Mutating a minibinder against an Xre/MbcA/ParS-like antitoxin

An arginine on one of the target's helices meets two helices and a loop of the starting design, a 69-residue minibinder. The target is a Pseudomonadota protein containing an antitoxin Xre/MbcA/ParS-like toxin-binding domain.

Target sequence: MLALQPVDTAVTAFRPDPITQDEAAAMFRAVLNLFGKWELTDEQAATLLDMPVRSYRRWKAEGPGRVSRDGRARLSNLMGIHKALRIIFSEATRGYAWIRPANDAFGGSSALDVMLGGELTDIMRVRRYLDAERGGW

Starting binder: SMAEIRRAFGRFFASDEDMEEALALVQKKVDENGGTITKEEIIAILREWAKKQSPDVQEQVSDLVVYLK

Folding the sequences together gives this model.
Amino acid sequence: MLALQPVDTAVTAFRPDPITQDEAAAMFRAVLNLFGKWELTDEQAATLLDMPVRSYRRWKAEGPGRVSRDGRARLSNLMGIHKALRIIFSEATRGYAWIRPANDAFGGSSALDVMLGGELTDIMRVRRYLDAERGGW
Amino acid sequence: SMAEIRRAFGRFFASDEDMEEALALVQKKVDENGGTITKEEIIAILREWAKKQSPDVQEQVSDLVVYLK
């Protein structure tokens, strides 16, 4: 049996941190760009972030307020999807377009339709699928 | 810190090679400054470096700059 990597070189010092509130605000700004590339309506974007659409519009216009723990997880997963698509598709426009066609991996639903289910786990399902497609780590 | 900068860069670059190249320029500036760097300096480095890169990498840098501001 091969020994696992020594803990002191990687795992506990490298642990994935939850994003901080300052990072969450910065990530919200980056996710707005992604939502623009995906051509989402404000209602769709608000659904992905589990926000009232009025609050989403205010955050878009005036900057984000305090992002809940759930909101930070959503932002993190959306950015993970964004990066995974950049890795998988050599042309960015193909990555942005990928969320709309019907997809056998999702039983014929599009990835966008899956995410519009509105639960964090809906977004994580798409994220995990894409992470597997790019070869994981 | 460099760990925080690396985490931020890692969210946006598709290529580890591109990311490490950009981080090396940031580290060089940190060394020149005696251990510190400002957001404005990082952004300036990224923008200059991006001019020599592909359009996709330029878009990745543009998103990273939005994040850093």

Every structure here, and every verdict on a mutation's effect, is computed rather than measured. Each candidate mutates the working design, the best binder so far, and is set aside unless it improves on it.

What happens with Phe12 to Tyr and Lys69 to Ala? Phe12, in the binder's first helix, rests against target Ala30 and Met79, and its backbone hydrogen-bonds to target Arg86. The binder's terminal Lys69 grazes target Arg29.

Result: A large predicted loss, with no reliable bound structure. The added hydroxyl may suit the nonpolar patch poorly, but either mutation could be responsible.

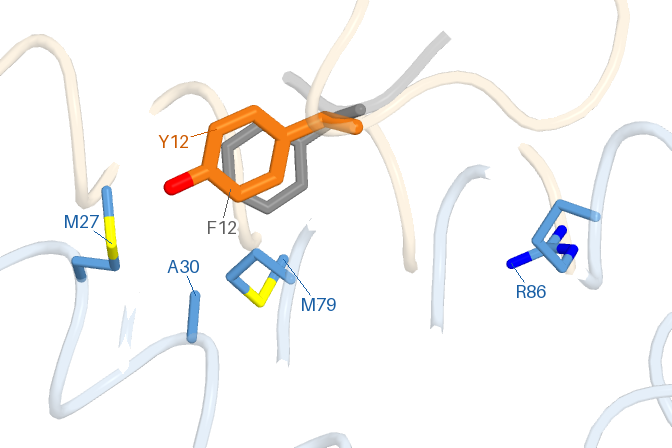
Phe12 to Tyr, with the old side chain gray, the new one orange, and target Met27, Ala30, Met79 and Arg86 blue. Here and below, any dashes link polar atoms that lie close in one sampled model; only those that persist from model to model count as bonds in the text.

How about Glu59 to Asn with Val66 to Asn, in the binder's fourth helix? Glu59 forms a salt bridge with target Lys37 and both touches and hydrogen-bonds to target Tyr96. Val66 meets target Arg29 through packing and a backbone hydrogen bond.

Result: Computed binding goes down sharply, and the binder's placement becomes uncertain. Losing the charge, the nonpolar contact or both could explain it.

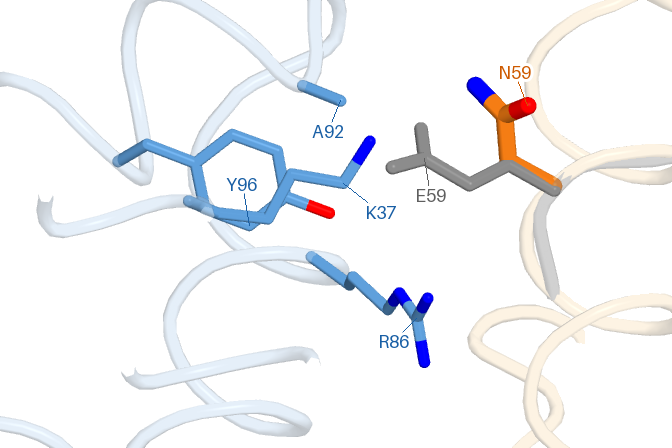
Glu59 to Asn, overlaid on the earlier pose, with target Lys37, Arg86 and Tyr96.

What follows from Arg11 to Tyr with Tyr67 to His? Binder Arg11, in the first helix, brushes target Met27, Met79 and Lys83. Tyr67, in the fourth, lies against target Ala26 and Met27, its backbone hydrogen-bonded to target Arg29.

Result: The predicted effect is strongly negative, and new contacts cannot be assigned. Smaller, more polar histidine may cover that patch less well.

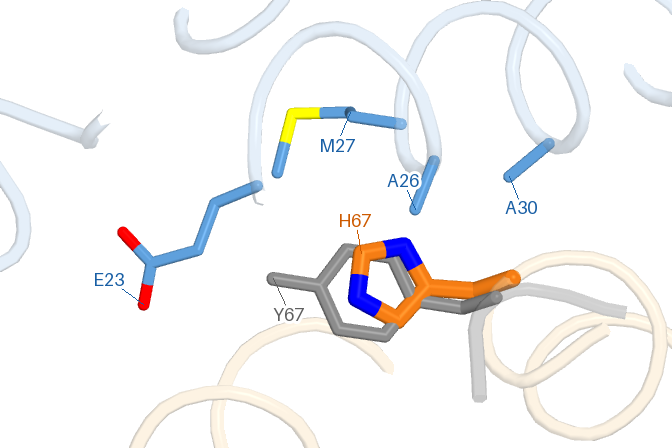
Tyr67 to His beside target Glu23, Ala26, Met27 and Ala30.

And if Tyr67 to His comes with Lys69 to Asp, at the light contact with target Arg29?

Result: The pair is predicted to impair binding severely, leaving no settled pose. Suspicion falls on the shared histidine, although it is not tested alone.

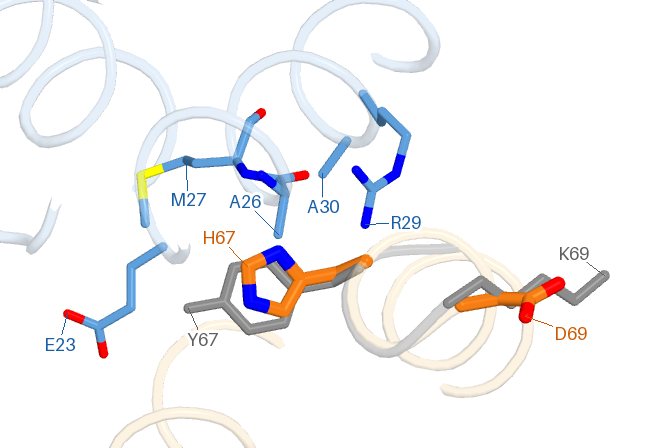
Tyr67 to His and Lys69 to Asp, overlaid near target Ala26, Met27 and Arg29.

What does Glu59 to Leu do alone, replacing the acid that engages target Lys37 and Tyr96?

Result: A steep predicted loss, without a dependable pose. Leucine's side chain can form neither the salt bridge nor the hydrogen bond, which is the likely cost.

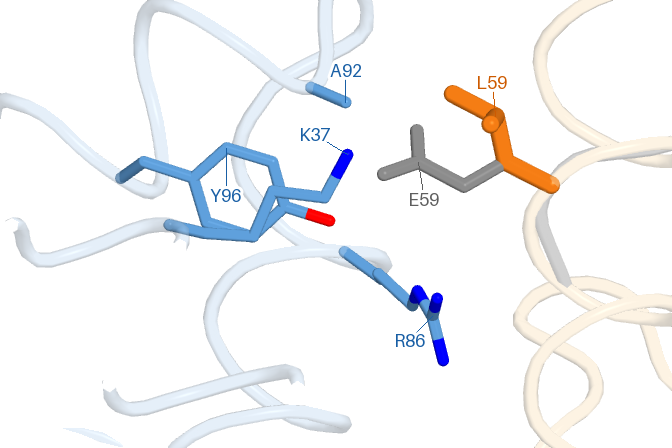
Glu59 to Leu, overlaid near target Lys37, Arg86 and Tyr96.

What about Phe12 to Trp and Tyr67 to Trp, enlarging the rings that face target Met79 and Met27 respectively?

Result: Computed binding goes far down, and no clear arrangement emerges. At least one site may lack room for an indole.

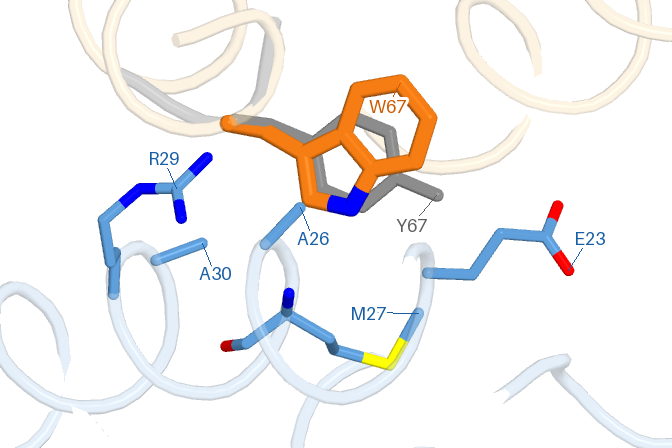
Tyr67 to Trp, overlaid near target Ala26, Met27 and Arg29.

How does Tyr67 to Ile fare, exchanging the ring on target Ala26 and Met27 for a branched chain?

Result: This single mutation is predicted to impair binding greatly, with the pose unresolved. Nonpolar character seems insufficient here; tyrosine's reach, flat face or hydroxyl may matter.

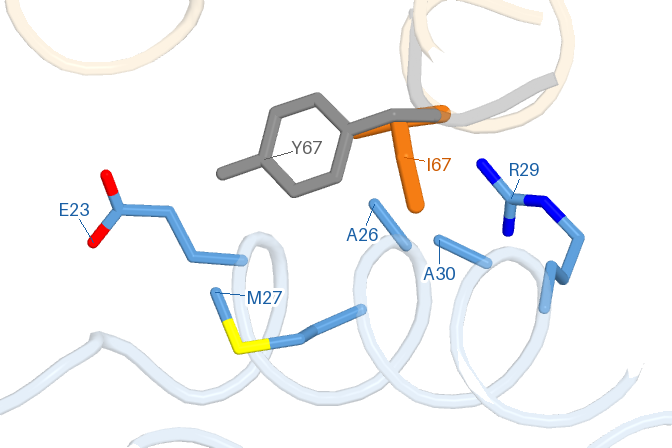
Tyr67 to Ile, overlaid near target Ala26, Met27 and Arg29.

What comes of Arg11 to Lys, keeping the charge near target Met27, with Phe12 to Asn, facing target Ala30 and Met79?

Result: A heavy predicted loss, with no trustworthy contacts. Trading a phenyl ring for a small amide is the more drastic change and the likelier cause.

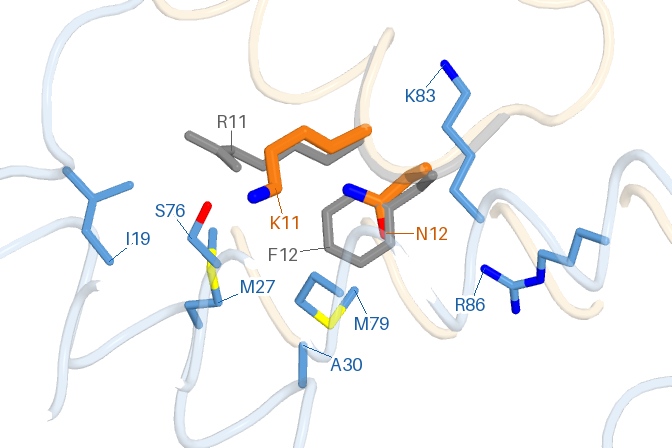
Arg11 to Lys and Phe12 to Asn, overlaid near target Met27, Ala30 and Met79.

Binder Arg11 and the nearby loop residue Phe13 both skim target Lys83. What do Arg11 to Ala and Phe13 to Tyr bring?

Result: The predicted effect is very negative, and the binder has no definite placement. Such faint original contacts do not explain the drop.

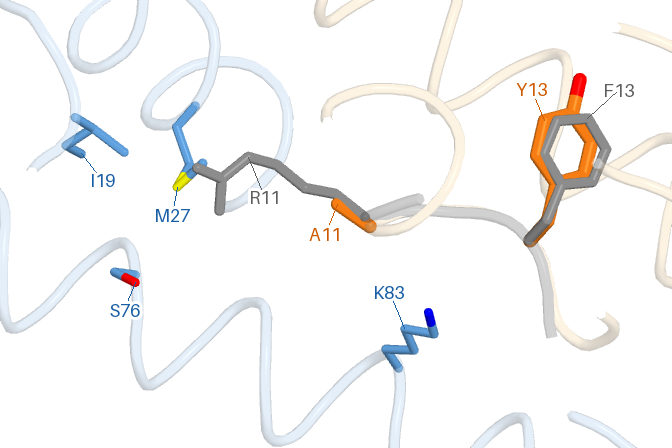
Arg11 to Ala and Phe13 to Tyr, overlaid near target Met27, Ser76 and Lys83.

Binder Gly10 hydrogen-bonds through its backbone to target Lys83. What if Gly10 to Glu joins Glu59 to Met, opposite target Lys37 and Tyr96?

Result: Computed binding goes down steeply, leaving the pose in doubt. The missing acid at binder position 59 could suffice, though a side chain at 10 might also crowd the interface.

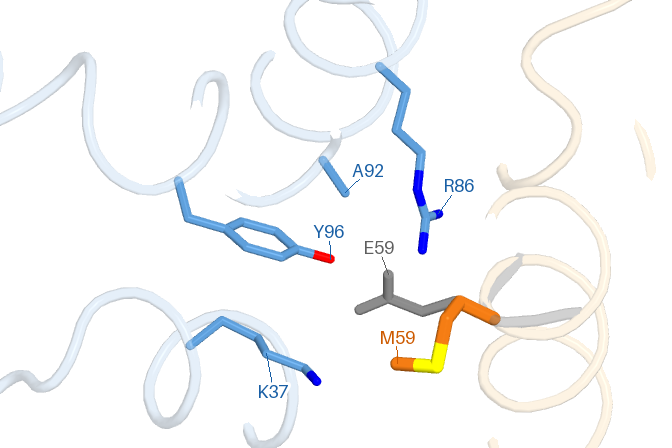
Glu59 to Met, overlaid near target Lys37, Arg86 and Tyr96.

How about Gly10 to Gln, beside target Lys83, with Tyr67 to Val, over target Ala26 and Met27?

Result: A large predicted loss, with no convincing complex. Valine plausibly shares isoleucine's shortcomings, while glutamine's contribution cannot be separated.

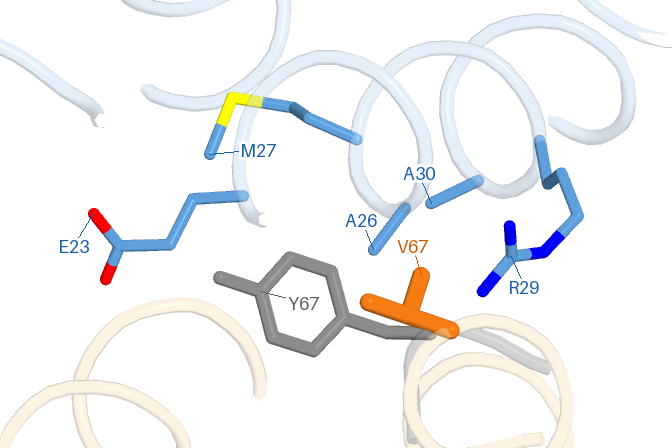
Tyr67 to Val, overlaid near target Ala26, Met27 and Arg29.

Binder Arg7 has no consistent partner, whereas Phe12 touches target Ala30 and Met79. Where do Arg7 to His and Phe12 to Leu lead?

Result: Together they are predicted to impair binding badly, and the geometry is uncertain. Leucine may fail to reproduce the ring's packing, but histidine could contribute too.

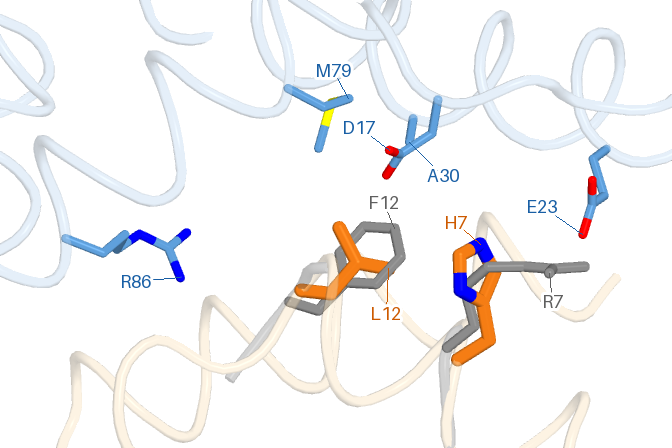
Phe12 to Leu and Arg7 to His beside target Asp17, Glu23, Ala30 and Met79.

What does Phe12 to Glu do by itself at that same contact with target Ala30 and Met79?

Result: The predicted effect is strongly negative, with no firm pose. Removing the ring and putting a charge against nonpolar side chains is probably costly, even with target Arg86 nearby.

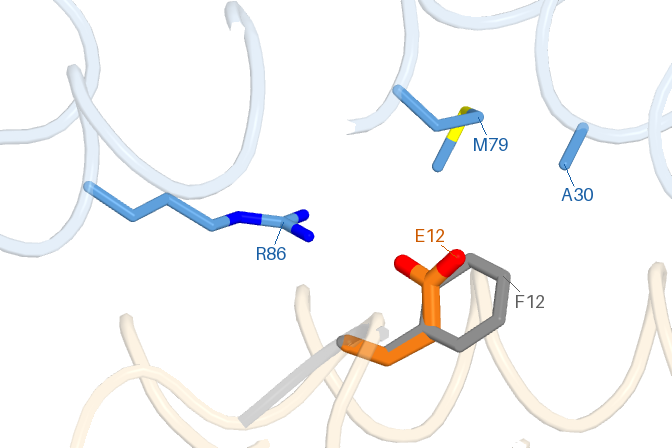
Phe12 to Glu, overlaid near target Ala30, Met79 and Arg86.

Binder Asp56, in the fourth helix, lightly touches target Ser90, Glu91 and Ala92. What happens when Asp56 to Asn accompanies Tyr67 to Arg, facing target Ala26 and Met27?

Result: Computed binding goes down greatly, and no contacts can be trusted. Given the isoleucine result, losing tyrosine is a plausible cause.

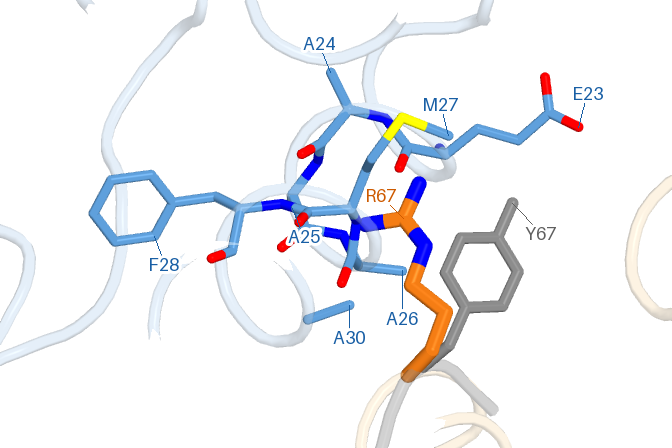
Tyr67 to Arg, overlaid near target Glu23, Ala26 and Met27.

And what if Asp56 to Asn, near target Ser90, accompanies Glu59 to Asp, shortening the acid that meets target Lys37 and Tyr96?

Result: A predicted gain, and this candidate becomes the working design. Binder Asn56 hydrogen-bonds to the backbone of target Ser90. Asp59 keeps the bonds to target Lys37 and Tyr96 and adds a salt bridge to target Arg86, while binder Arg11 gains one to target Glu23. The shorter acid may sit better between two positive charges, and neutral asparagine may ease repulsion from target Glu91, but neither mutation can be credited alone.

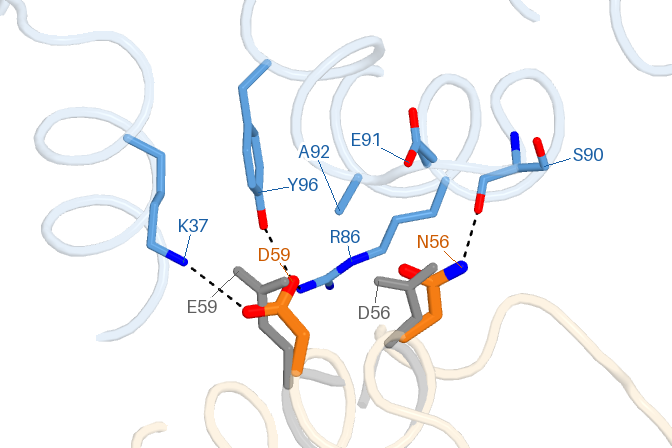
Glu59 to Asp and Asp56 to Asn beside target Lys37, Arg86, Ser90 and Tyr96.

Binder Gln60 leans on target Arg86, and binder Asp63 forms a salt bridge with it while hydrogen-bonding to target Asn33. How do Gln60 to Ser and Asp63 to Gln fare?

Result: A major predicted loss, with the placement unresolved. Withdrawing both packing and negative charge from around the arginine is a likely reason.

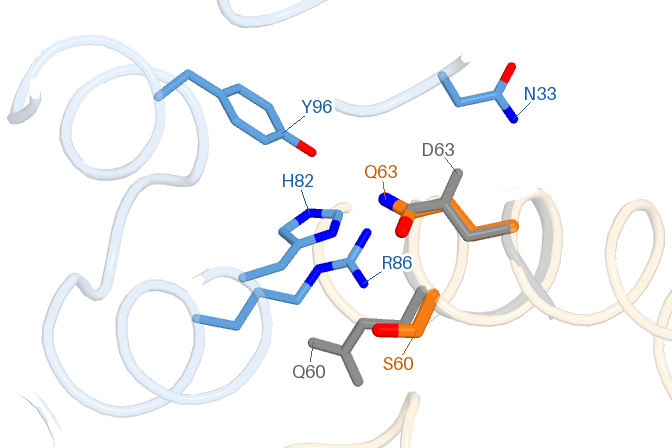
Asp63 to Gln and Gln60 to Ser, overlaid near target Asn33, His82 and Arg86.

Binder Arg7 now forms a salt bridge with target Glu23, and binder Asn56 bonds to target Ser90. What follows from Arg7 to Gln with Asn56 to Tyr?

Result: Computed binding goes down sharply. Binder Tyr56 hydrogen-bonds to the backbones of target Arg86 and Phe89 and lies against target Arg86, Ser90 and Ala92, and binder Asp63 gains a hydrogen bond to target His82. Yet binder Gln7 has no lasting contact, and binder Arg11 also loses target Glu23. The lost salt bridges may outweigh the additions.

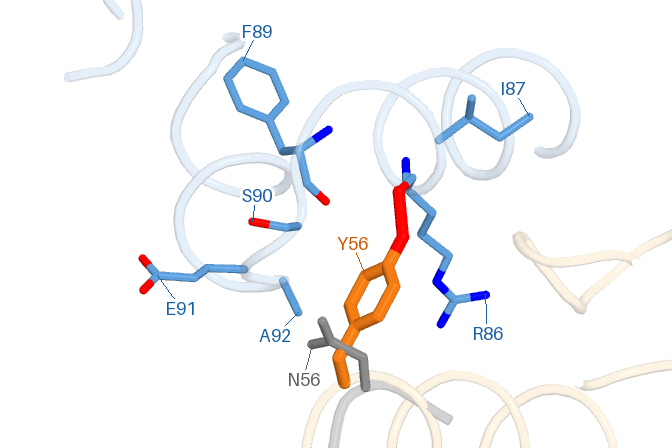
Asn56 to Tyr beside target Arg86, Phe89, Ser90 and Ala92.

What about Arg7 to His, at the salt bridge with target Glu23, plus Tyr67 to Arg, on target Ala26 and Met27?

Result: The pair is predicted to impair binding severely, without a credible pose. It probably sacrifices a charge pair and aromatic packing at once.

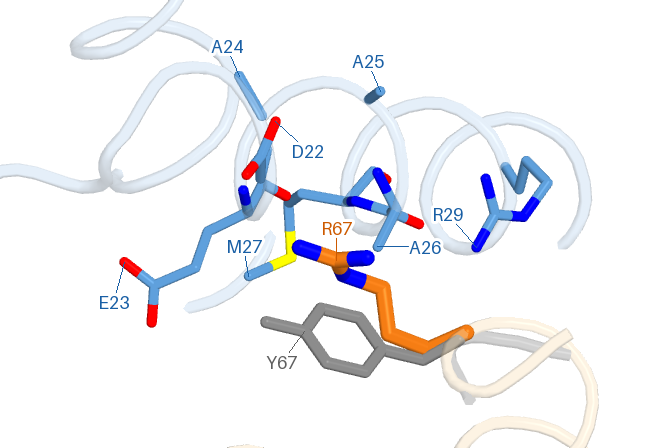
Tyr67 to Arg, overlaid near target Glu23, Ala26, Met27 and Arg29.

Binder Arg11 pairs with target Glu23 and rests on target Met27. What does Arg11 to Trp do?

Result: It is predicted to improve binding and joins the working design. Trp11 nestles against target Pro16, Met27, Ser76 and Met79. Binder Arg7 now touches target Asp17 and hydrogen-bonds to the backbones of target Asp17 and Pro18. Covering this largely nonpolar surface apparently more than repays the surrendered salt bridge.

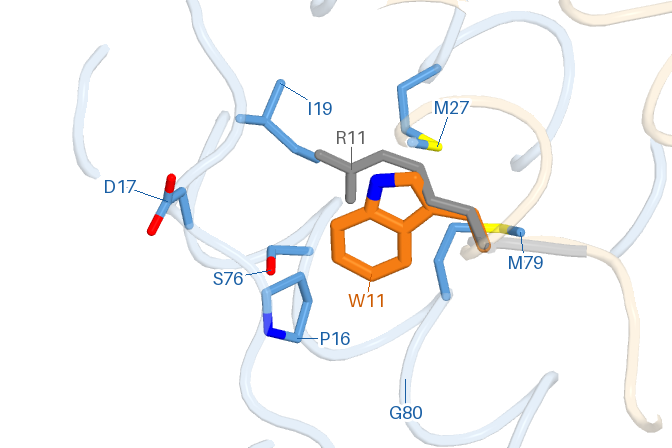
Arg11 to Trp beside target Pro16, Met27, Ser76 and Met79.

The best design carries Arg11 to Trp, Asp56 to Asn and Glu59 to Asp, for a large predicted gain over the start and a confidently modelled interface.

Final binder: SMAEIRRAFGWFFASDEDMEEALALVQKKVDENGGTITKEEIIAILREWAKKQSPNVQDQVSDLVVYLK

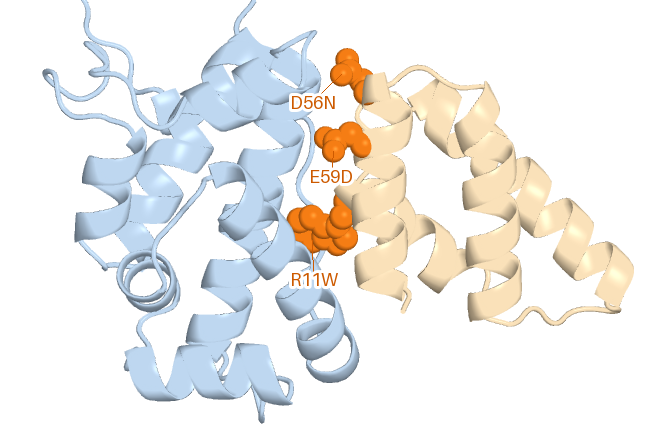
The final complex, with the target pale blue, the binder pale orange and the mutated side chains as orange spheres.

What, then, does this target want? On its nonpolar surface, the predictions favor particular binder rings: tryptophan at 11 against target Pro16, Met27 and Met79, phenylalanine at 12 against target Ala30 and Met79, and tyrosine at 67 against target Ala26 and Met27.

Around target Lys37, Arg86 and Tyr96, they favor acids at binder positions 59 and 63, with Gln60 alongside. The best combination pairs aspartate at 59 with asparagine at 56, which bonds to the target's backbone. They also favor keeping binder Arg7 for target Glu23 and the adjoining loop.

The predictions argue against neutralizing binder position 59 or replacing binder Phe12 or Tyr67, even with similar rings, although most of those replacements come with a second mutation that may share the blame.